Reading a nanobody interface one mutant at a time

The target is a UBC core domain-containing protein from Emiliania huxleyi: SKRPHAECAAASATSDGGILATSIQGPVGSAFTGGVFQCVVHLPERFPEQPPMVKMRTKIYHPNIDGQTGSVLLANWSPSVLVEKSIAQVVAELLANPMLGQTSPSEALNPKTAKTFLRDPRKFKQTAAEWVRLYA

The starting nanobody, numbered sequentially like the target rather than by an antibody scheme: QVQLVESGGGLVQPGGSLRLSCAASGFTLSSFANYWVRQAPGKGPEWLSHMSIDGSDIKYTDSVKGRFTISRDNAKNTLYLQMNSLKPDDTAVYYCVADNGDDDDPDYWGQGTQVTVSS

All structures and binding effects described here are computed, and none has been measured.

What happens when the nanobody's CDR3 loop receives Asp103Trp?

Prediction: The change is predicted to be very harmful. Asp103 rests against the target's Lys112 and forms a salt bridge with its Arg119, whereas the mutant has no reliable binding pose. Replacing a small acid with a large neutral ring may remove a charge pairing that this design depends on.

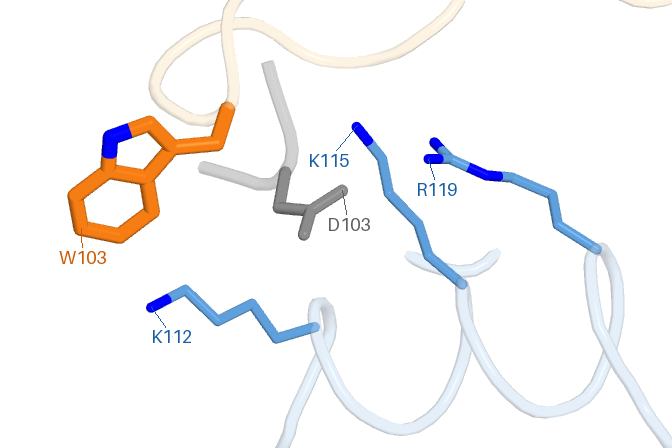
Asp103Trp is overlaid on the earlier design's pose near the target's Lys112, Lys115 and Arg119, with the old side chain gray, the new one orange and target residues blue. The close-ups each come from a single predicted structure, whose polar contacts are dashed; a bond that most other predictions lack is treated as absent in the text.

How does Asp105Tyr, further along CDR3, compare with the starting design?

Prediction: It is predicted to be harmless, with no clear gain. Both the old and the new residue hydrogen-bond to the target's Lys115 through their backbone, which probably explains why the side chain matters so little. The starting design remains the current lead.

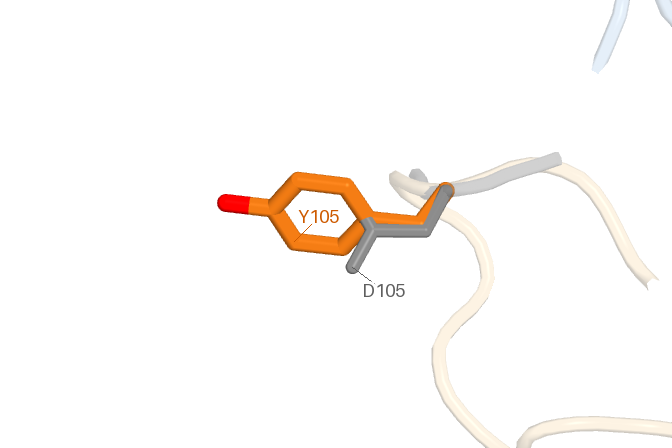
Asp105Tyr is shown with no target residue near enough to draw.

What about Asp104Glu + Asp107Tyr, both in CDR3?

Prediction: This pair is computed to be strongly unfavorable. Asp104 forms a salt bridge with the target's Lys112, and Asp107 with its Lys115, but the mutant cannot be placed with confidence. Glutamate keeps the charge while tyrosine removes it, making position 107 the likelier culprit, although the pair cannot separate them.

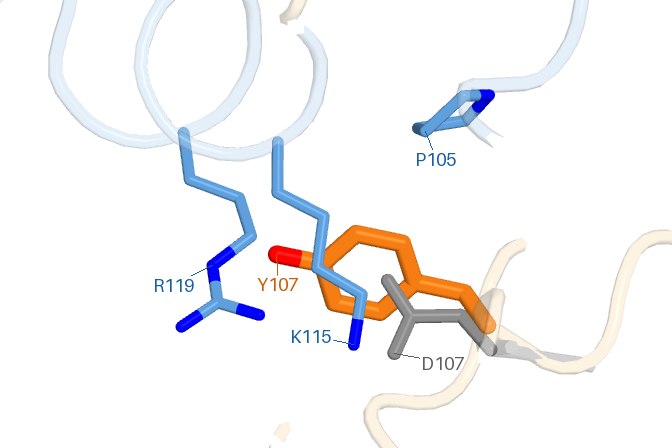
Asp107Tyr is overlaid on the earlier design's pose beside the target's Pro105, Lys115 and Arg119.

What follows from Phe32Asn + Ile58Thr, in CDR1 and CDR2 respectively?

Prediction: The combination is predicted to be very harmful. Neither original residue touches the target consistently, yet the mutant lacks a dependable pose. The contacts do not explain this, though swapping hydrophobic side chains for smaller polar ones could disturb the nanobody's own packing.

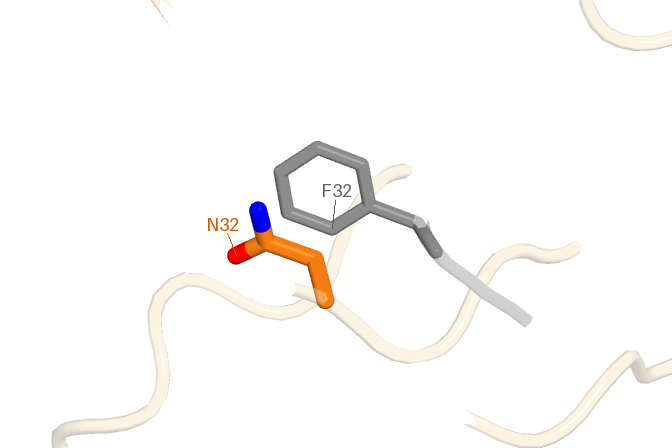
Phe32Asn is shown with no target residue close enough to include.

How does the design respond to Tyr35Asp in CDR1?

Prediction: The change is predicted to be helpful, and this mutant becomes the current lead. Tyr35 lies against the target's Arg119, while Asp35 forms a salt bridge with it. That charge pairing appears to outweigh the loss of the backbone hydrogen bonds from the nanobody's Asp102 and Asp105 to the target's Lys115.

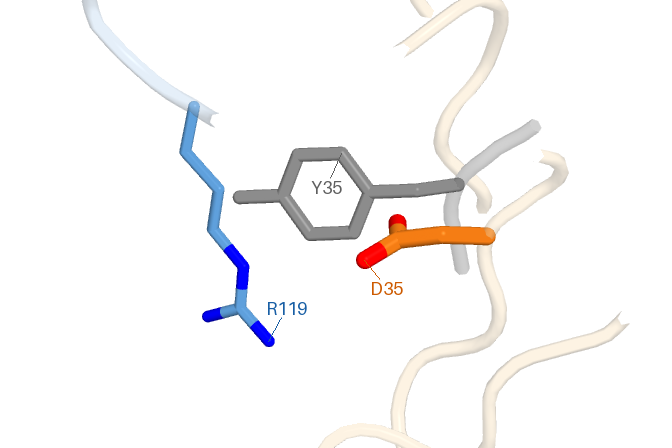
Tyr35Asp is shown with the target's Arg119.

With Asp35 in place, what does Asp105Asn do in CDR3?

Prediction: Its computed effect is neutral, so the current lead stays. Position 105 now has no lasting target contact as either aspartate or asparagine. As with the earlier tyrosine, its charge seems dispensable.

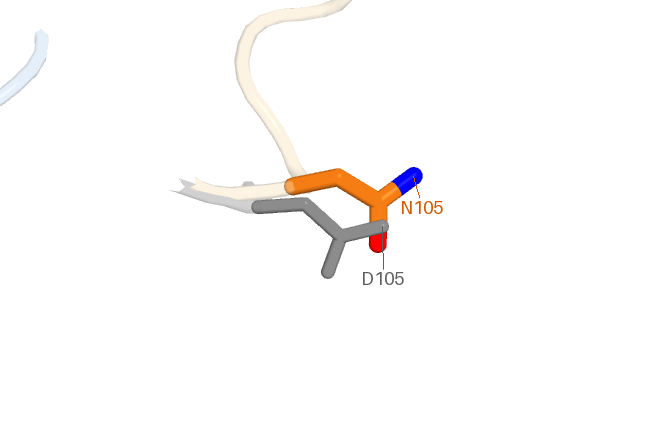
Asp105Asn is shown without target residues, as none lies close enough.

What is the effect of Ile53Val in CDR2?

Prediction: This change is predicted to be harmless but brings no advantage, and it is not kept. Neither residue makes steady contact with the target, and valine preserves isoleucine's branched, hydrophobic character.

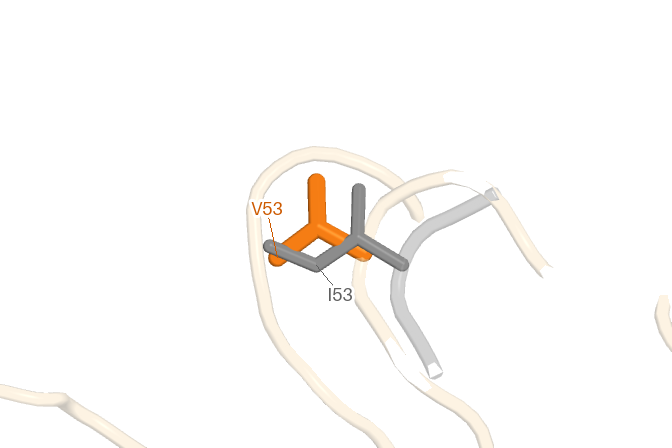
Ile53Val is shown with no target residue in drawing range.

How does the current lead fare with Asp35Glu + Gly101Gln, in CDR1 and CDR3?

Prediction: The result is computed to be highly unfavorable. In the current lead, Asp35 pairs with the target's Arg119 and Gly101 only grazes its Lys115; the mutant has no trustworthy pose. The longer acid may fit poorly, or glutamine may crowd the loop without supplying a negative charge. Neither change is tested alone.

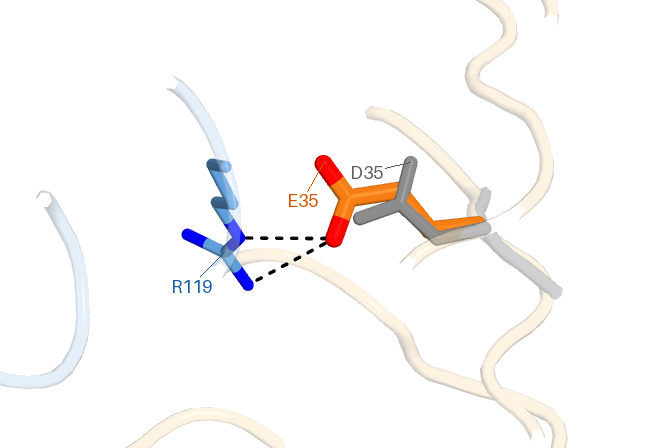
Asp35Glu is shown beside the target's Arg119.

What comes of Asp103Glu in CDR3?

Prediction: The longer acid is predicted to be harmless, leaving the current lead in place. Glu103 leans on the target's Lys112 just as Asp103 does, and the nanobody's Asp104 regains a salt bridge with that lysine. An added contact does not necessarily improve the design as a whole.

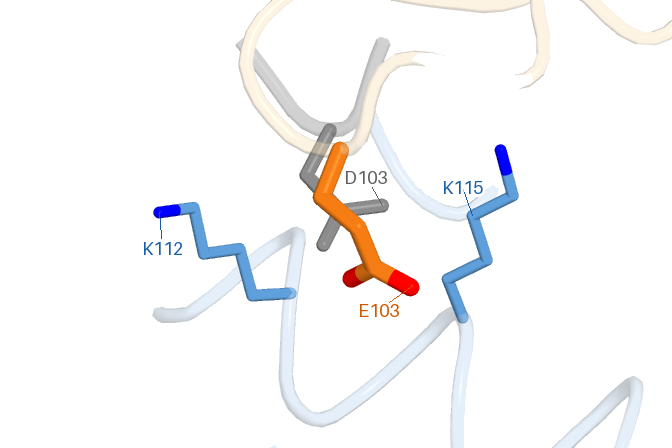
Asp103Glu is shown with the target's Lys112 and Lys115.

What does Asp99Tyr do near the start of CDR3?

Prediction: It is computed to be roughly neutral and is not carried forward. Asp99 forms salt bridges with the target's Lys115 and Arg119, whereas Tyr99 simply packs against Arg119. The nanobody's Asp35 also loses its bridge to Arg119. In return, its Asp104 pairs with the target's Lys112, and the backbones of its Asp103 and Asp105 hydrogen-bond to Lys115. The gains and losses seem to cancel, suggesting that position 99 need not be acidic.

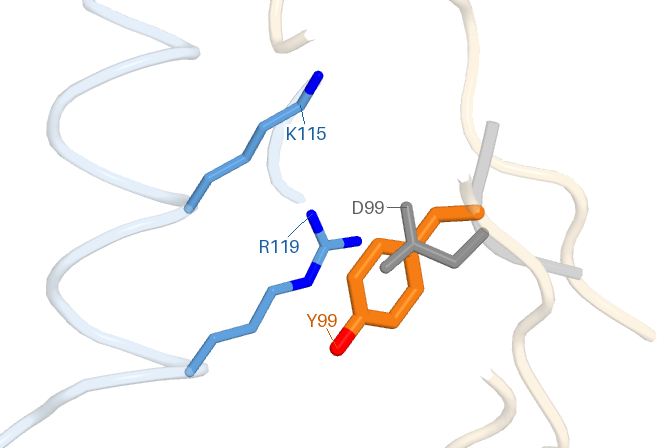
Asp99Tyr is shown with the target's Lys115 and Arg119.

Where does Asp103Gly + Asp107Tyr, again in CDR3, leave the design?

Prediction: Together these changes are predicted to be very harmful. Asp103 packs against the target's Lys112 and Asp107 pairs with its Lys115, while the mutant settles into no convincing pose. Both mutants containing Tyr107 fare badly, which casts suspicion on that change. Glycine could also contribute by removing a side chain and loosening the loop.

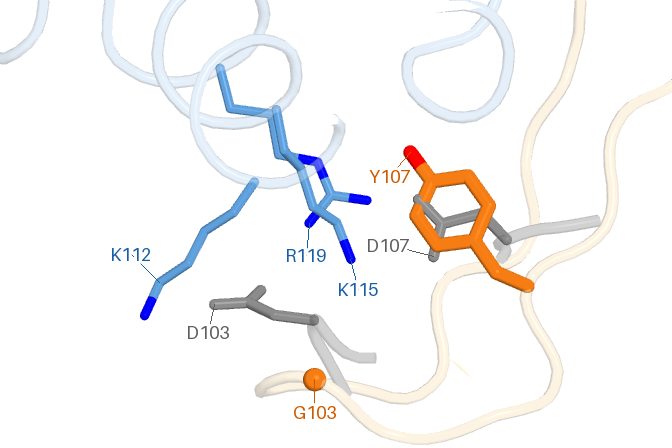
Asp107Tyr and Asp103Gly are overlaid on the earlier design's pose near the target's Lys112, Lys115 and Arg119.

What happens with the CDR3 pair Asp99Trp + Gly101Glu?

Prediction: The pair is computed to be favorable and joins Asp35 in the current lead. Trp99 gives up aspartate's salt bridges but packs against the target's Pro105, Lys115, Leu118 and Arg119. Where Gly101 only brushed the target's Lys115, Glu101 forms a salt bridge with Arg119. The nanobody's Asp35 loses its own bridge to that arginine, and its Asn100 gains a backbone hydrogen bond to Lys115.

A plausible reading is that the broad ring covers nonpolar surface, including the carbon stems of lysine and arginine, while glutamate takes over the charge pairing. Because the changes arrive together, neither can take sole credit.

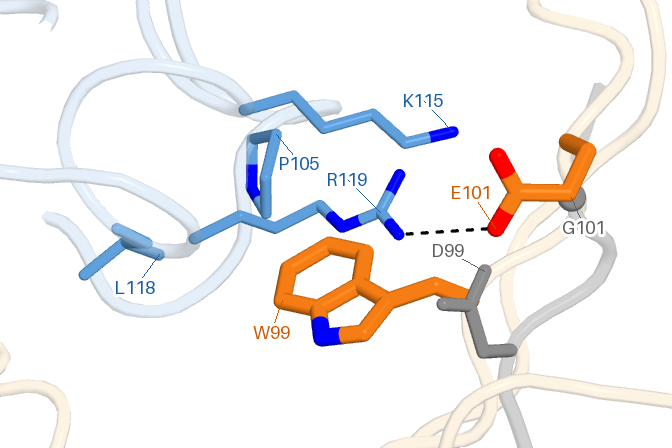
Asp99Trp and Gly101Glu are shown with the target's Pro105, Lys115, Leu118 and Arg119.

How does Asp107Gln affect this CDR3 loop?

Prediction: It is predicted to be harmful, and the current lead keeps its aspartate. Asp107 forms a salt bridge with the target's Lys115, but Gln107 makes only glancing contact with the target's Ser104, Pro105 and Ser106. This single change suggests that polarity cannot replace negative charge here, in keeping with both Tyr107 mutants.

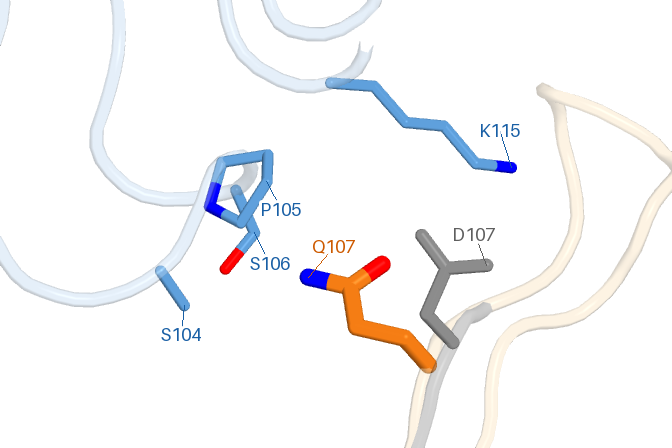
Asp107Gln is shown with the target's Ser104, Pro105, Ser106 and Lys115.

What does Asp103Trp do in the CDR3 of the current lead?

Prediction: Here the change is predicted to be helpful, and the mutant becomes the current lead. Asp103 packs against the target's Lys112 and forms a salt bridge with its Lys115; Trp103 lies against both lysines, whose long stems suit an aromatic ring.

The same change was very harmful in the starting design, where Asp103 paired with the target's Arg119. The nanobody's Glu101 now does that job, which may free position 103 for packing. A change's effect can reverse when its surroundings differ.

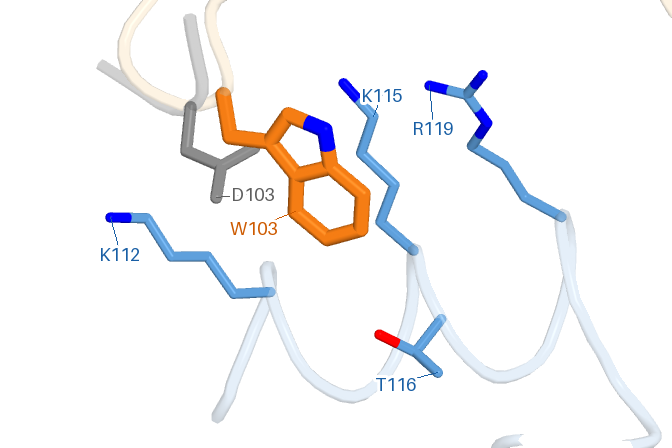
Asp103Trp is shown with the target's Lys112, Lys115, Thr116 and Arg119.

What results from Trp99Asp + Asn100Thr in CDR3?

Prediction: This mutant is computed to be strongly unfavorable. Asp99 restores salt bridges to the target's Lys115 and Arg119, and the nanobody's Asp35 pairs with Arg119 again, but tryptophan's broad packing disappears. Thr100 scarcely reaches Lys115, losing the backbone hydrogen bond that Asn100 made. Also gone are Glu101's bridge to the target's Arg119, Trp47's packing on its Pro121 and Asp107's packing on its Lys115. The recovered charge pairs apparently cannot compensate, though the blame cannot be divided between the changes.

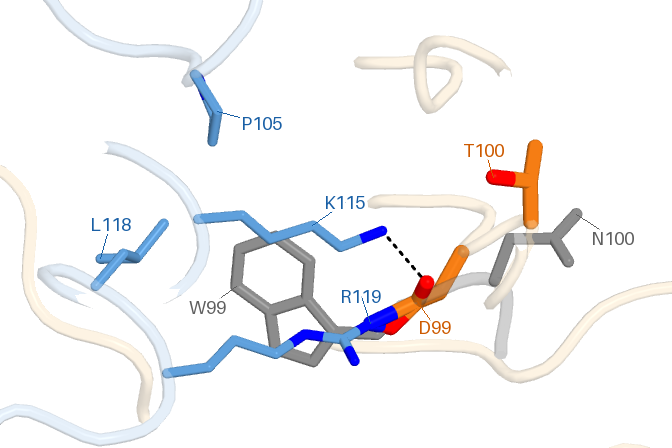
Trp99Asp and Asn100Thr are shown with the target's Pro105, Lys115, Leu118 and Arg119.

The best design overall carries Tyr35Asp + Asp99Trp + Gly101Glu + Asp103Trp. It is predicted to be far more favorable than the start, with a confidently modelled interface.

Its sequence is: QVQLVESGGGLVQPGGSLRLSCAASGFTLSSFANDWVRQAPGKGPEWLSHMSIDGSDIKYTDSVKGRFTISRDNAKNTLYLQMNSLKPDDTAVYYCVAWNEDWDDPDYWGQGTQVTVSS

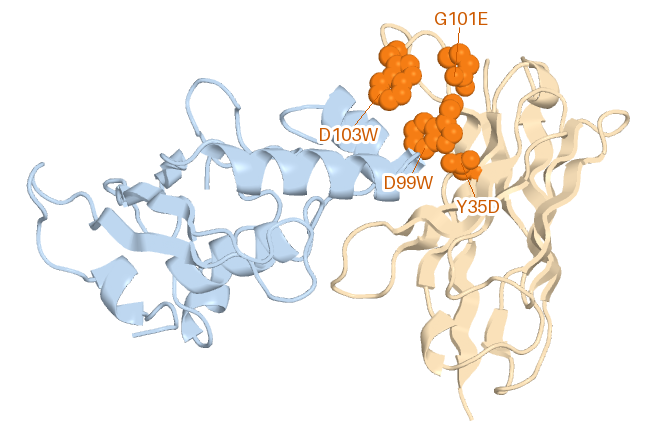
The final complex shows the target in pale blue, the nanobody in pale orange and the side chains that differ from the start as orange spheres.

The predictions favor a binder that meets the target's helical Lys112, Lys115 and Arg119 with both acids and aromatic rings. On the nanobody, Asp104, Asp107 and Glu101 pair with those residues respectively. Trp99 covers the patch around the target's Pro105 and Leu118, Trp103 lies against the lysines, and Asn100 adds a backbone hydrogen bond to Lys115. Asp35 helps when introduced, although its salt bridge does not persist.

The framework supplies the rest, through positions that no mutant tests. The nanobody's Gln39 hydrogen-bonds to the target's Gln102 backbone and Thr103. Its Pro45, Trp47, Tyr95 and Trp109 pack across a surface that includes the target's Met99, Thr103, Leu118 and Pro121. Its Asp62 pairs with the target's Arg122, while its Lys65 sits near that same positive charge.

Nanobody positions 53 and 105 tolerate the changes tried. The predictions argue against neutralizing Asp107, giving up Trp99 and Asn100 together, making positions 32 and 58 polar together, or combining Glu35 with Gln101. They favor tryptophan at position 103 only in the later setting, where another acid already holds the target's Arg119.